# Reshaping a minibinder against an EthD domain

Let us begin with the surface that the binder covered: a target helix bearing both charged and hydrophobic side chains, a neighbouring patch of β-sheet, and nearby loops. The target was an EthD domain-containing protein from Sphingomonadaceae, and its partner a 77-residue minibinder.

Target: MIKIIWLLKRKPGMSKEAFREHYENSHVVLAHKYVGHLLEGYHRNYPIEGWLAPSSKREDGVVEPFEYDYDCITEMRIKDEEAAEEMLRIFNDPVIGKIFVDDEHRFLDRKLVVMLKCDEVNTGTGTGHMAPPKEQLATQSPVLAR

Starting design: GKLTAEYDADENIGALFALLLGPPSMEPVPTKEKDDNYPSPRSFRKNSKKQDITAVLFYDKDGKIAKLKLTFDEKKQ

Folding the sequences together gives this model.
Amino acid sequence: MIKIIWLLKRKPGMSKEAFREHYENSHVVLAHKYVGHLLEGYHRNYPIEGWLAPSSKREDGVVEPFEYDYDCITEMRIKDEEAAEEMLRIFNDPVIGKIFVDDEHRFLDRKLVVMLKCDEVNTGTGTGHMAPPKEQLATQSPVLAR
Amino acid sequence: GKLTAEYDADENIGALFALLLGPPSMEPVPTKEKDDNYPSPRSFRKNSKKQDITAVLFYDKDGKIAKLKLTFDEKKQ
Repeated sequence: MIKIIWLLKRKPGMSKEAFREHYENSHVVLAHKYVGHLLEGYHRNYPIEGWLAPSSKREDGVVEPFEYDYDCITEMRIKDEEAAEEMLRIFNDPVIGKIFVDDEHRFLDRKLVVMLKCDEVNTGTGTGHMAPPKEQLATQSPVLAR
Repeated sequence: GKLTAEYDADENIGALFALLLGPPSMEPVPTKEKDDNYPSPRSFRKNSKKQDITAVLFYDKDGKIAKLKLTFDEKKQ
């Protein structure tokens, strides 16, 4: 799995609401259509509140709101290297690539976009427990005992 | 088939995506491309099961990427 993080800012003069509406109703639909089969996850995180950590420089203990923000933090979980190569090819197709570029011009400040390739580390936050429930161990499925 | 795409630096999102998913995971190769405005391009290639990918990076006078050229050459299956 390959993790990409996108930091996105809205087009100058666009509201946060219009930006989110366009992203969810147009750009996400295009992404799902053309590259959705290559993804294991596609998540948009719209910051609603942000805070700087408390500064030791402030004696009153007031925590300041974060004034410099991105409008969306988007996560892509690409299946594997082969899927990433195919995604790269699709976005570079003259017809498909233009569809994405044209749509991006409708809602993004494209010069401020940041893309990060990440090494994602996950410590047991899935549907599995770090330890099985004690009550269930005696009644495990007759298919296989573990 | 063979697909070639070219980006100027001012068309950054497609180029950023190509740069992040392309050249960092690719092998440097001798450059066959020439451009009088960009005299020292760098070329990268990845040979994969389904396709071979070639990236050519063109640099401005400040050493920043000014143009990117990608070629996808699909292998027979």

Structures and outcomes alike were computed rather than measured, with each change in binding reflecting how a prediction model rated the interface. Each design was compared with the best so far, which I will call the reference.

## 1. Y7N

In the binder's first strand, Tyr7 lay against the target's Asn92 and hydrogen-bonded to it. With Y7N, predicted binding was stronger, and this design became the reference. Asparagine kept the hydrogen bond without the packing, suggesting that a compact polar group was enough here.

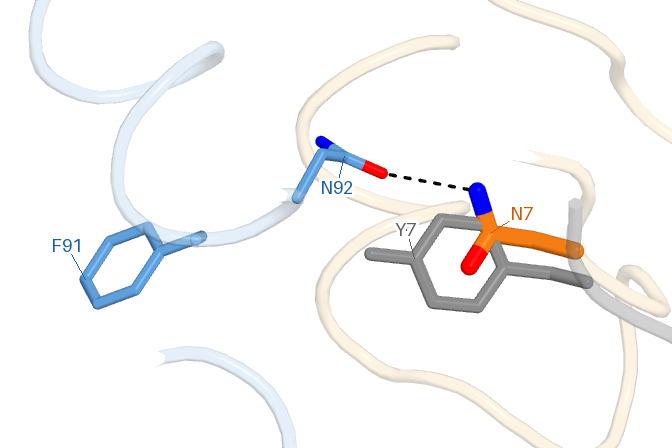
Y7N beside target Phe91 and Asn92, with the old side chain gray, the new one orange and target residues blue. In every panel, a dashed line is a polar contact in that particular model; the description keeps to bonds found in a majority of the models.

## 2. Q51M

Q51M replaced a third-strand glutamine that only grazed the target's Glu85, Glu86 and Arg89. Predicted binding hardly changed, so the reference stayed. Methionine settled against Glu85 and Arg89, and binder Glu74 gained a salt bridge to Arg89, but these additions brought no evident benefit.

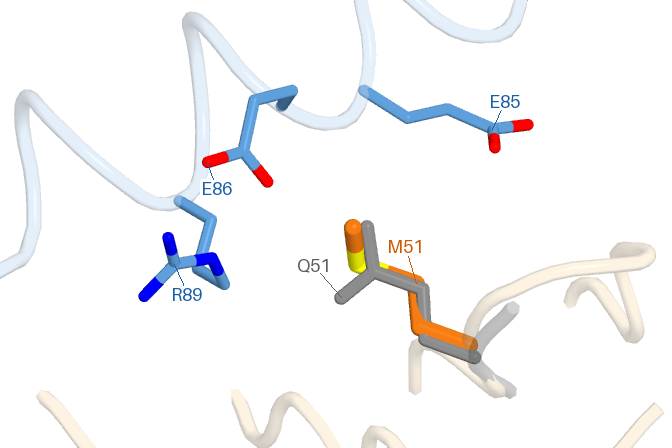
Q51M beside target Glu85, Glu86 and Arg89.

## 3. L20F+R42G+F72M

Here three replacements came together. Binder Leu20, in the first helix, touched target Met115 and Lys117; Arg42, in the second strand, had no steady partner; and Phe72, in the fourth, covered target Leu88, Arg89 and Asn92.

The combination was expected to hurt and was dropped. The binder could not be placed reliably, so no new contacts could be read. Losing the ring at position 72 was one plausible cause.

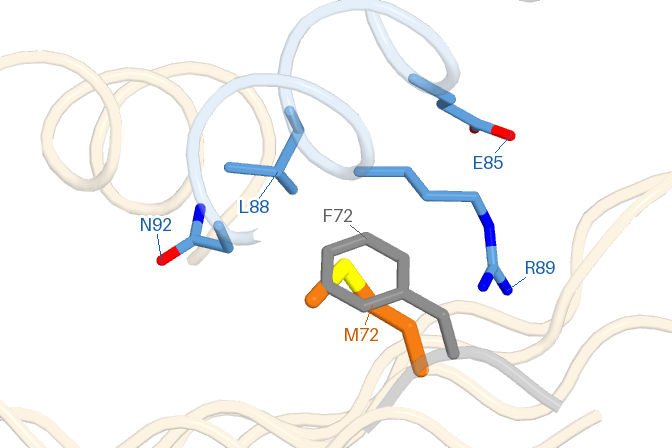
F72M beside target Glu85, Leu88, Arg89 and Asn92.

## 4. L3V+L21M+F72V

This design put valine in place of binder Phe72 and also changed two lightly engaged leucines. First-strand Leu3 brushed target Arg89 and Asn92 through Pro94, while helical Leu21 brushed target Ile2, Ile4, Ala84 and Lys117.

Predicted binding was weaker, and the reference held. No trustworthy arrangement emerged. Suspicion again fell on the loss of Phe72, although the accompanying replacements prevented a firm conclusion.

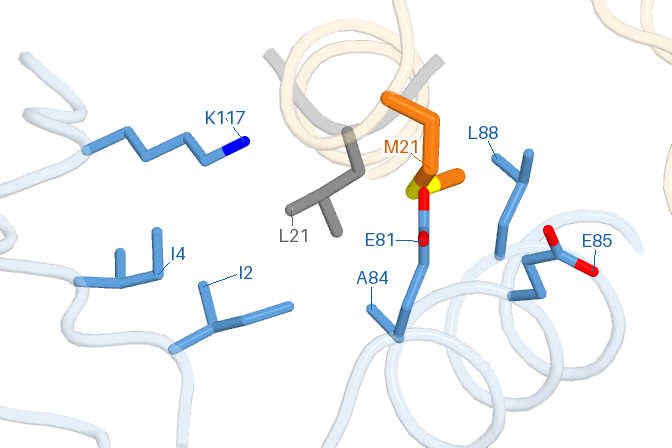
L21M among target residues including Ile2, Ile4, Ala84 and Lys117.

## 5. D10A+L68F+L70M

Of these three binder residues, only Leu70 had a steady partner, the target's Leu88. Asp10 sat in a loop, and Leu68 shared the fourth strand with Leu70.

Predicted binding was much stronger, and all three replacements were carried forward. The binder shifted on the target: Ala10 made a backbone hydrogen bond to target Arg110, Phe68 grazed target Asn92, and Met70 reached both Leu88 and Asn92. Binder Asn12 also bonded to the backbone of target Phe91, whose other new neighbour was binder Ala15. Some helix contacts were lost, so the gain probably reflected a better overall seating, with no single replacement isolated as its source.

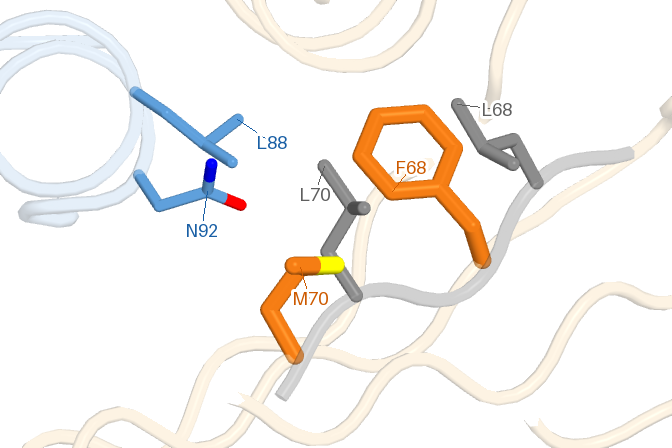
L70M and L68F beside target Leu88 and Asn92.

## 6. F72M

Now consider F72M alone, which removed the ring lying across target Leu88, Arg89 and Asn92. It was expected to hurt badly and was discarded. The model found no dependable placement for the binder. A flexible methionine apparently could not substitute for a broad, rigid aromatic face.

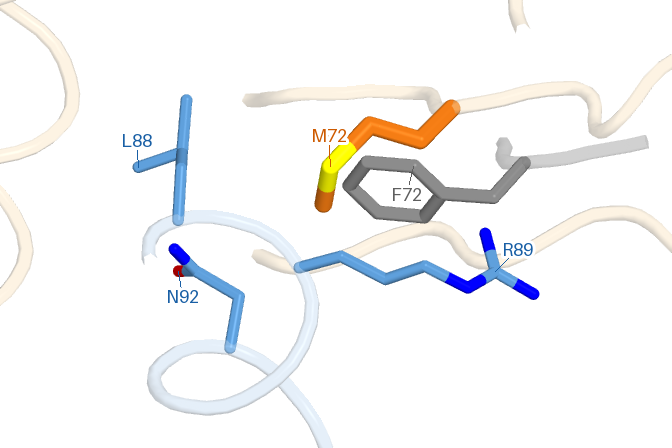
F72M beside target Leu88, Arg89 and Asn92.

## 7. L16Y

Leu16, in the binder's first helix, made no lasting contact with the target. L16Y was expected to help, and it joined the reference. Tyrosine found no steady partner either. Binder Ile13 gained contact with target Glu104 and binder Leu19 lost target Leu88, but the contacts did not really explain the improvement.

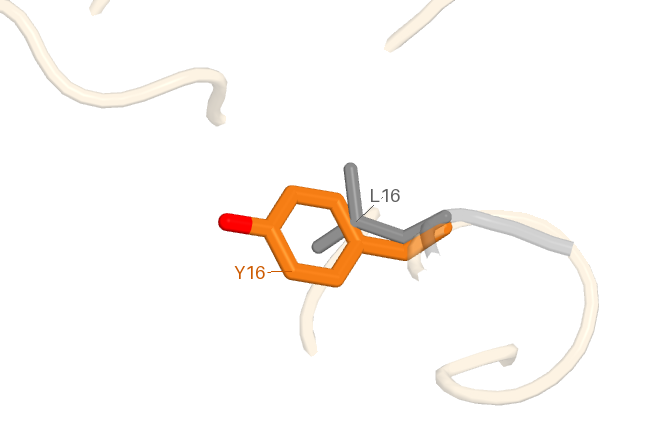
L16Y, with no target residue close enough to be drawn.

## 8. A10E+A15N+K46Y

All three of these binder positions were engaged. Ala10 made its backbone bond to target Arg110, helical Ala15 rested on target Phe91, and second-strand Lys46 formed salt bridges with target Glu81 and Glu85.

Predicted binding became far weaker, and the design was set aside. Without a reliable complex, we can only speculate: removing the lysine's charge may have mattered, as may crowding Phe91 with a polar side chain or restoring an acid at position 10.

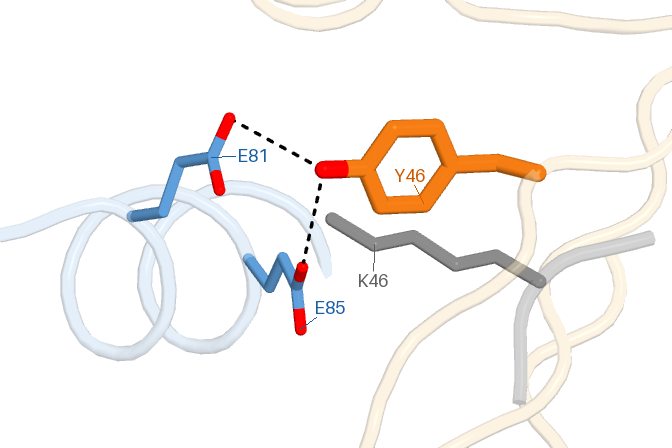
K46Y beside target Glu81 and Glu85.

## 9. I13P

Near the start of the binder's first helix, Ile13 leaned on target Glu104 and Arg110. I13P made predicted binding much weaker and was not kept. Proline still touched Arg110, but binder residues 10 to 12 lost their hydrogen bonds to target Arg110 and Phe91. Proline probably offered less reach than isoleucine, and its constrained backbone may have disturbed the preceding loop.

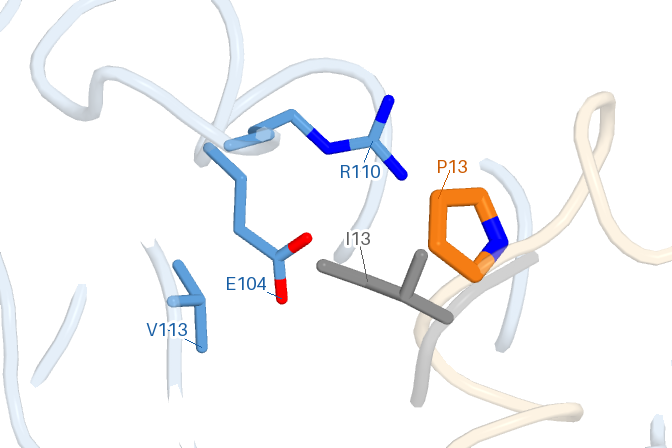
I13P beside target Glu104, Arg110 and Val113.

## 10. F68L

What about restoring leucine at binder position 68, where phenylalanine merely skimmed target Asn92? The reversal was expected to hurt greatly, so Phe68 stayed. Leucine had no steady target contact, and although the helix gained some packing, binder Ala10 and Ile13 lost their hold on target Arg110, and binder Asn12 lost its bond to target Phe91. Phe68 therefore seemed to act indirectly, perhaps by supporting the binder's shape.

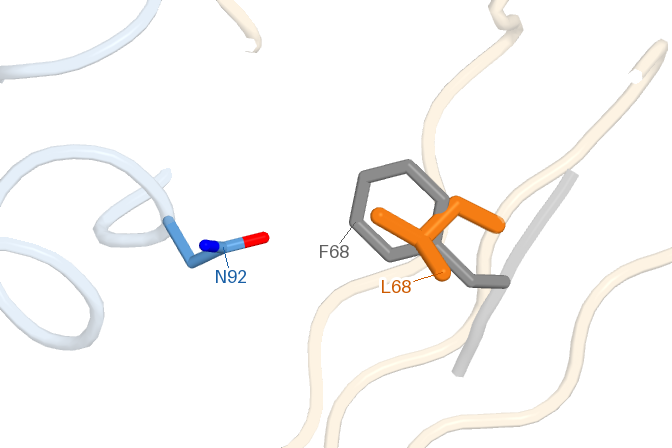
F68L beside target Asn92.

## 11. G22V+S48A

In the binder, helical Gly22 had no regular partner, while Ser48, in a loop, hydrogen-bonded to target Glu85. The pair of replacements gave stronger predicted binding and a new reference. Val22 packed against target Glu85 and Leu88, Ala48 scarcely reached Glu85, and binder Ser25 gained a hydrogen bond to target Glu81. Filling the space beside glycine may have outweighed the lost bond, though neither replacement was tested alone.

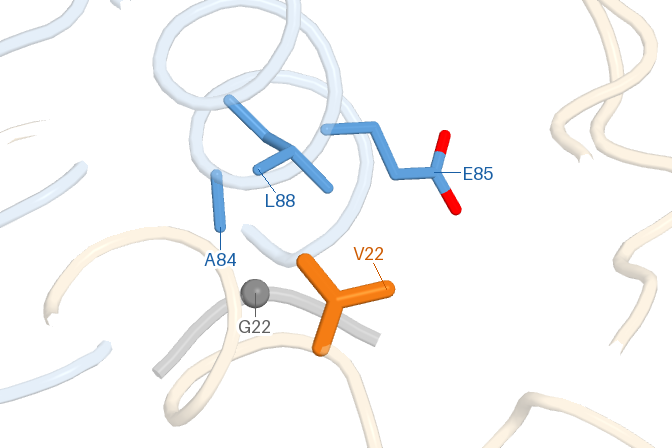
G22V beside target Ala84, Glu85 and Leu88.

## 12. I13P

I13P returned in the updated reference, where the isoleucine touched target Val113 as well as Glu104 and Arg110. Once more, predicted binding was far weaker, and isoleucine remained. Proline made only glancing contact with Glu104 and Arg110. No loop hydrogen bonds were lost this time, pointing to reduced packing as the shared problem.

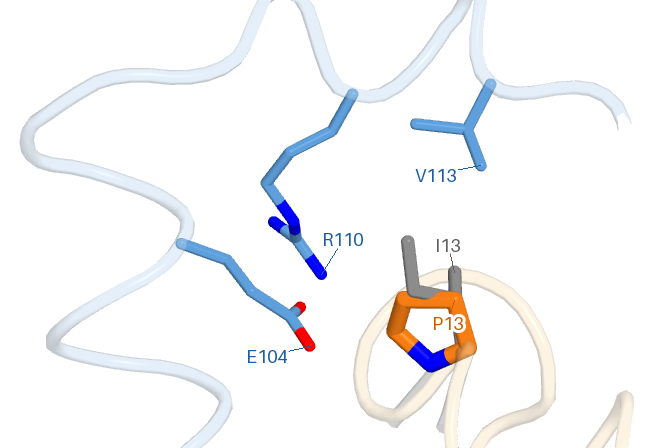
I13P beside target Glu104, Arg110 and Val113.

## 13. L21D+Q51H+I53N

By this stage binder Leu21 nestled against target Ile4 and Met115. On the binder's third strand, Gln51 skirted target Glu85, Glu86 and Arg89, and Ile53 pressed on Glu85.

Together the replacements were expected to hurt severely, leaving the reference unchanged. The binder's position became uncertain. Putting a charged aspartate against hydrophobic sheet residues was a likely cost, but the other two changes could have contributed.

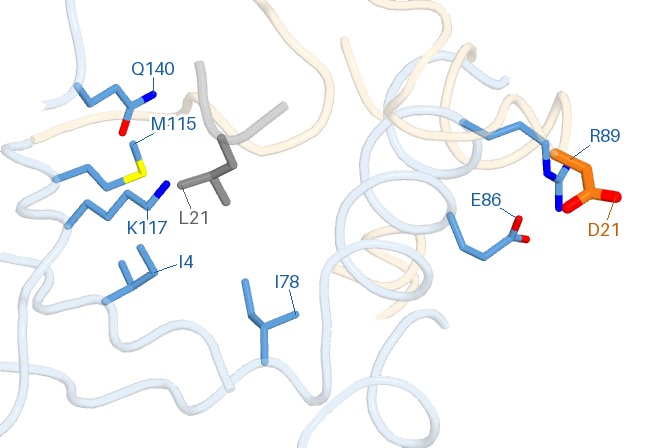
L21D, laid onto the earlier design's pose, among target residues including Ile4, Ile78, Met115 and Lys117.

## 14. P28E

P28E changed a binder loop proline that had no consistent target contact. Predicted binding stayed about level, and the replacement was not adopted. Glutamate was equally unengaged, presumably leaving its charge little to act on.

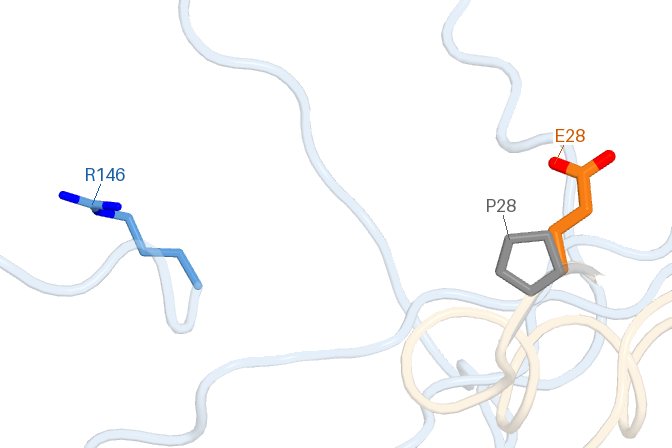
P28E near target Arg146.

## 15. G14A+P23L+Q51M

In the binder's first helix, Gly14 lightly touched target Phe91 and Glu104, and Pro23 met target Leu144. Binder Gln51 still grazed target Glu85, Glu86 and Arg89.

This combination was expected to help, and it became the reference. Ala14 rested on Phe91, Leu23 had no steady partner, and Met51 lay along Glu85 and Arg89. At target Glu82, contact from binder Lys49 replaced the salt bridge from Lys50. Since Q51M alone had earlier made little difference, better packing or stability in the helix was a reasonable, unproven explanation.

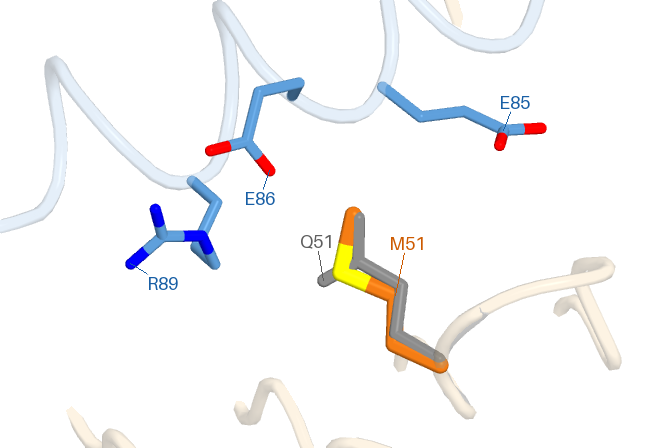
Q51M beside target Glu85, Glu86 and Arg89.

## 16. L3V

L3V shortened the binder leucine at the fringe of target Arg89, Asn92, Asp93 and Pro94. Predicted binding was essentially unchanged, and the reference stood. Valine made no stable contact, suggesting that those faint touches had contributed little.

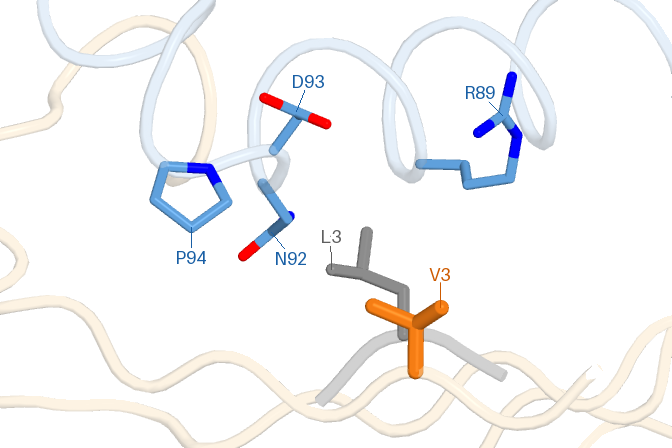
L3V near target Arg89, Asn92, Asp93 and Pro94.

## 17. L21Y

L21Y enlarged the binder side chain resting on target Ile4, Met115 and Lys117. It was expected neither to help nor to hurt, so leucine was retained. Tyrosine reached target Ile2, Ile4, Ile78, Ala84 and Lys117, adding a backbone hydrogen bond with Lys117. Losing the Met115 contact and the bond between binder Ser25 and target Glu81 may have offset those gains.

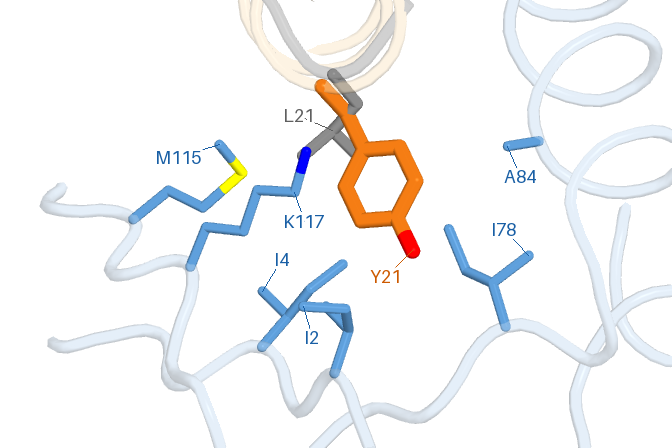
L21Y among target Ile2, Ile4, Ile78, Ala84, Met115 and Lys117.

## What this target wants from a binder

The best overall was design 15, carrying Y7N+D10A+G14A+L16Y+G22V+P23L+S48A+Q51M+L68F+L70M. Its interface was modelled with confidence, and its predicted binding was much stronger than at the start.

Final design: GKLTAENDAAENIAAYFALLLVLPSMEPVPTKEKDDNYPSPRSFRKNAKKMDITAVLFYDKDGKIAKFKMTFDEKKQ

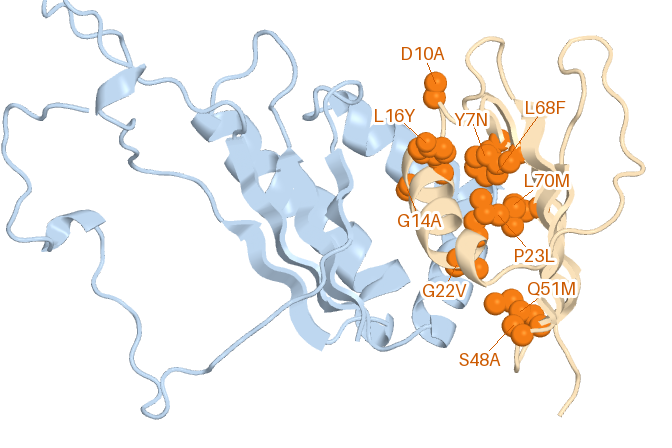
The final complex, with the target pale blue, the binder pale orange and side chains that differ from the start as orange spheres.

So what should we take away? Most clearly, the predictions favored three binder residues: aromatic Phe72 over target Leu88, Arg89 and Asn92; branched, hydrophobic Ile13 against target Glu104, Arg110 and Val113; and Phe68, despite its scant contact. They also preferred Asn7 as a hydrogen-bond partner for target Asn92 and, for unclear reasons, Tyr16.

Less certainly, because the replacements came in groups, they favored small nonpolar residues at binder positions 14 and 15 beside target Phe91, hydrophobic side chains at 21, 22, 53 and 70, and a positive Lys46 facing target Glu81 and Glu85. They argued against proline at 13, against removing either ring at 68 or 72, and tentatively against an acid at 21. Extra contacts alone did not guarantee stronger predicted binding.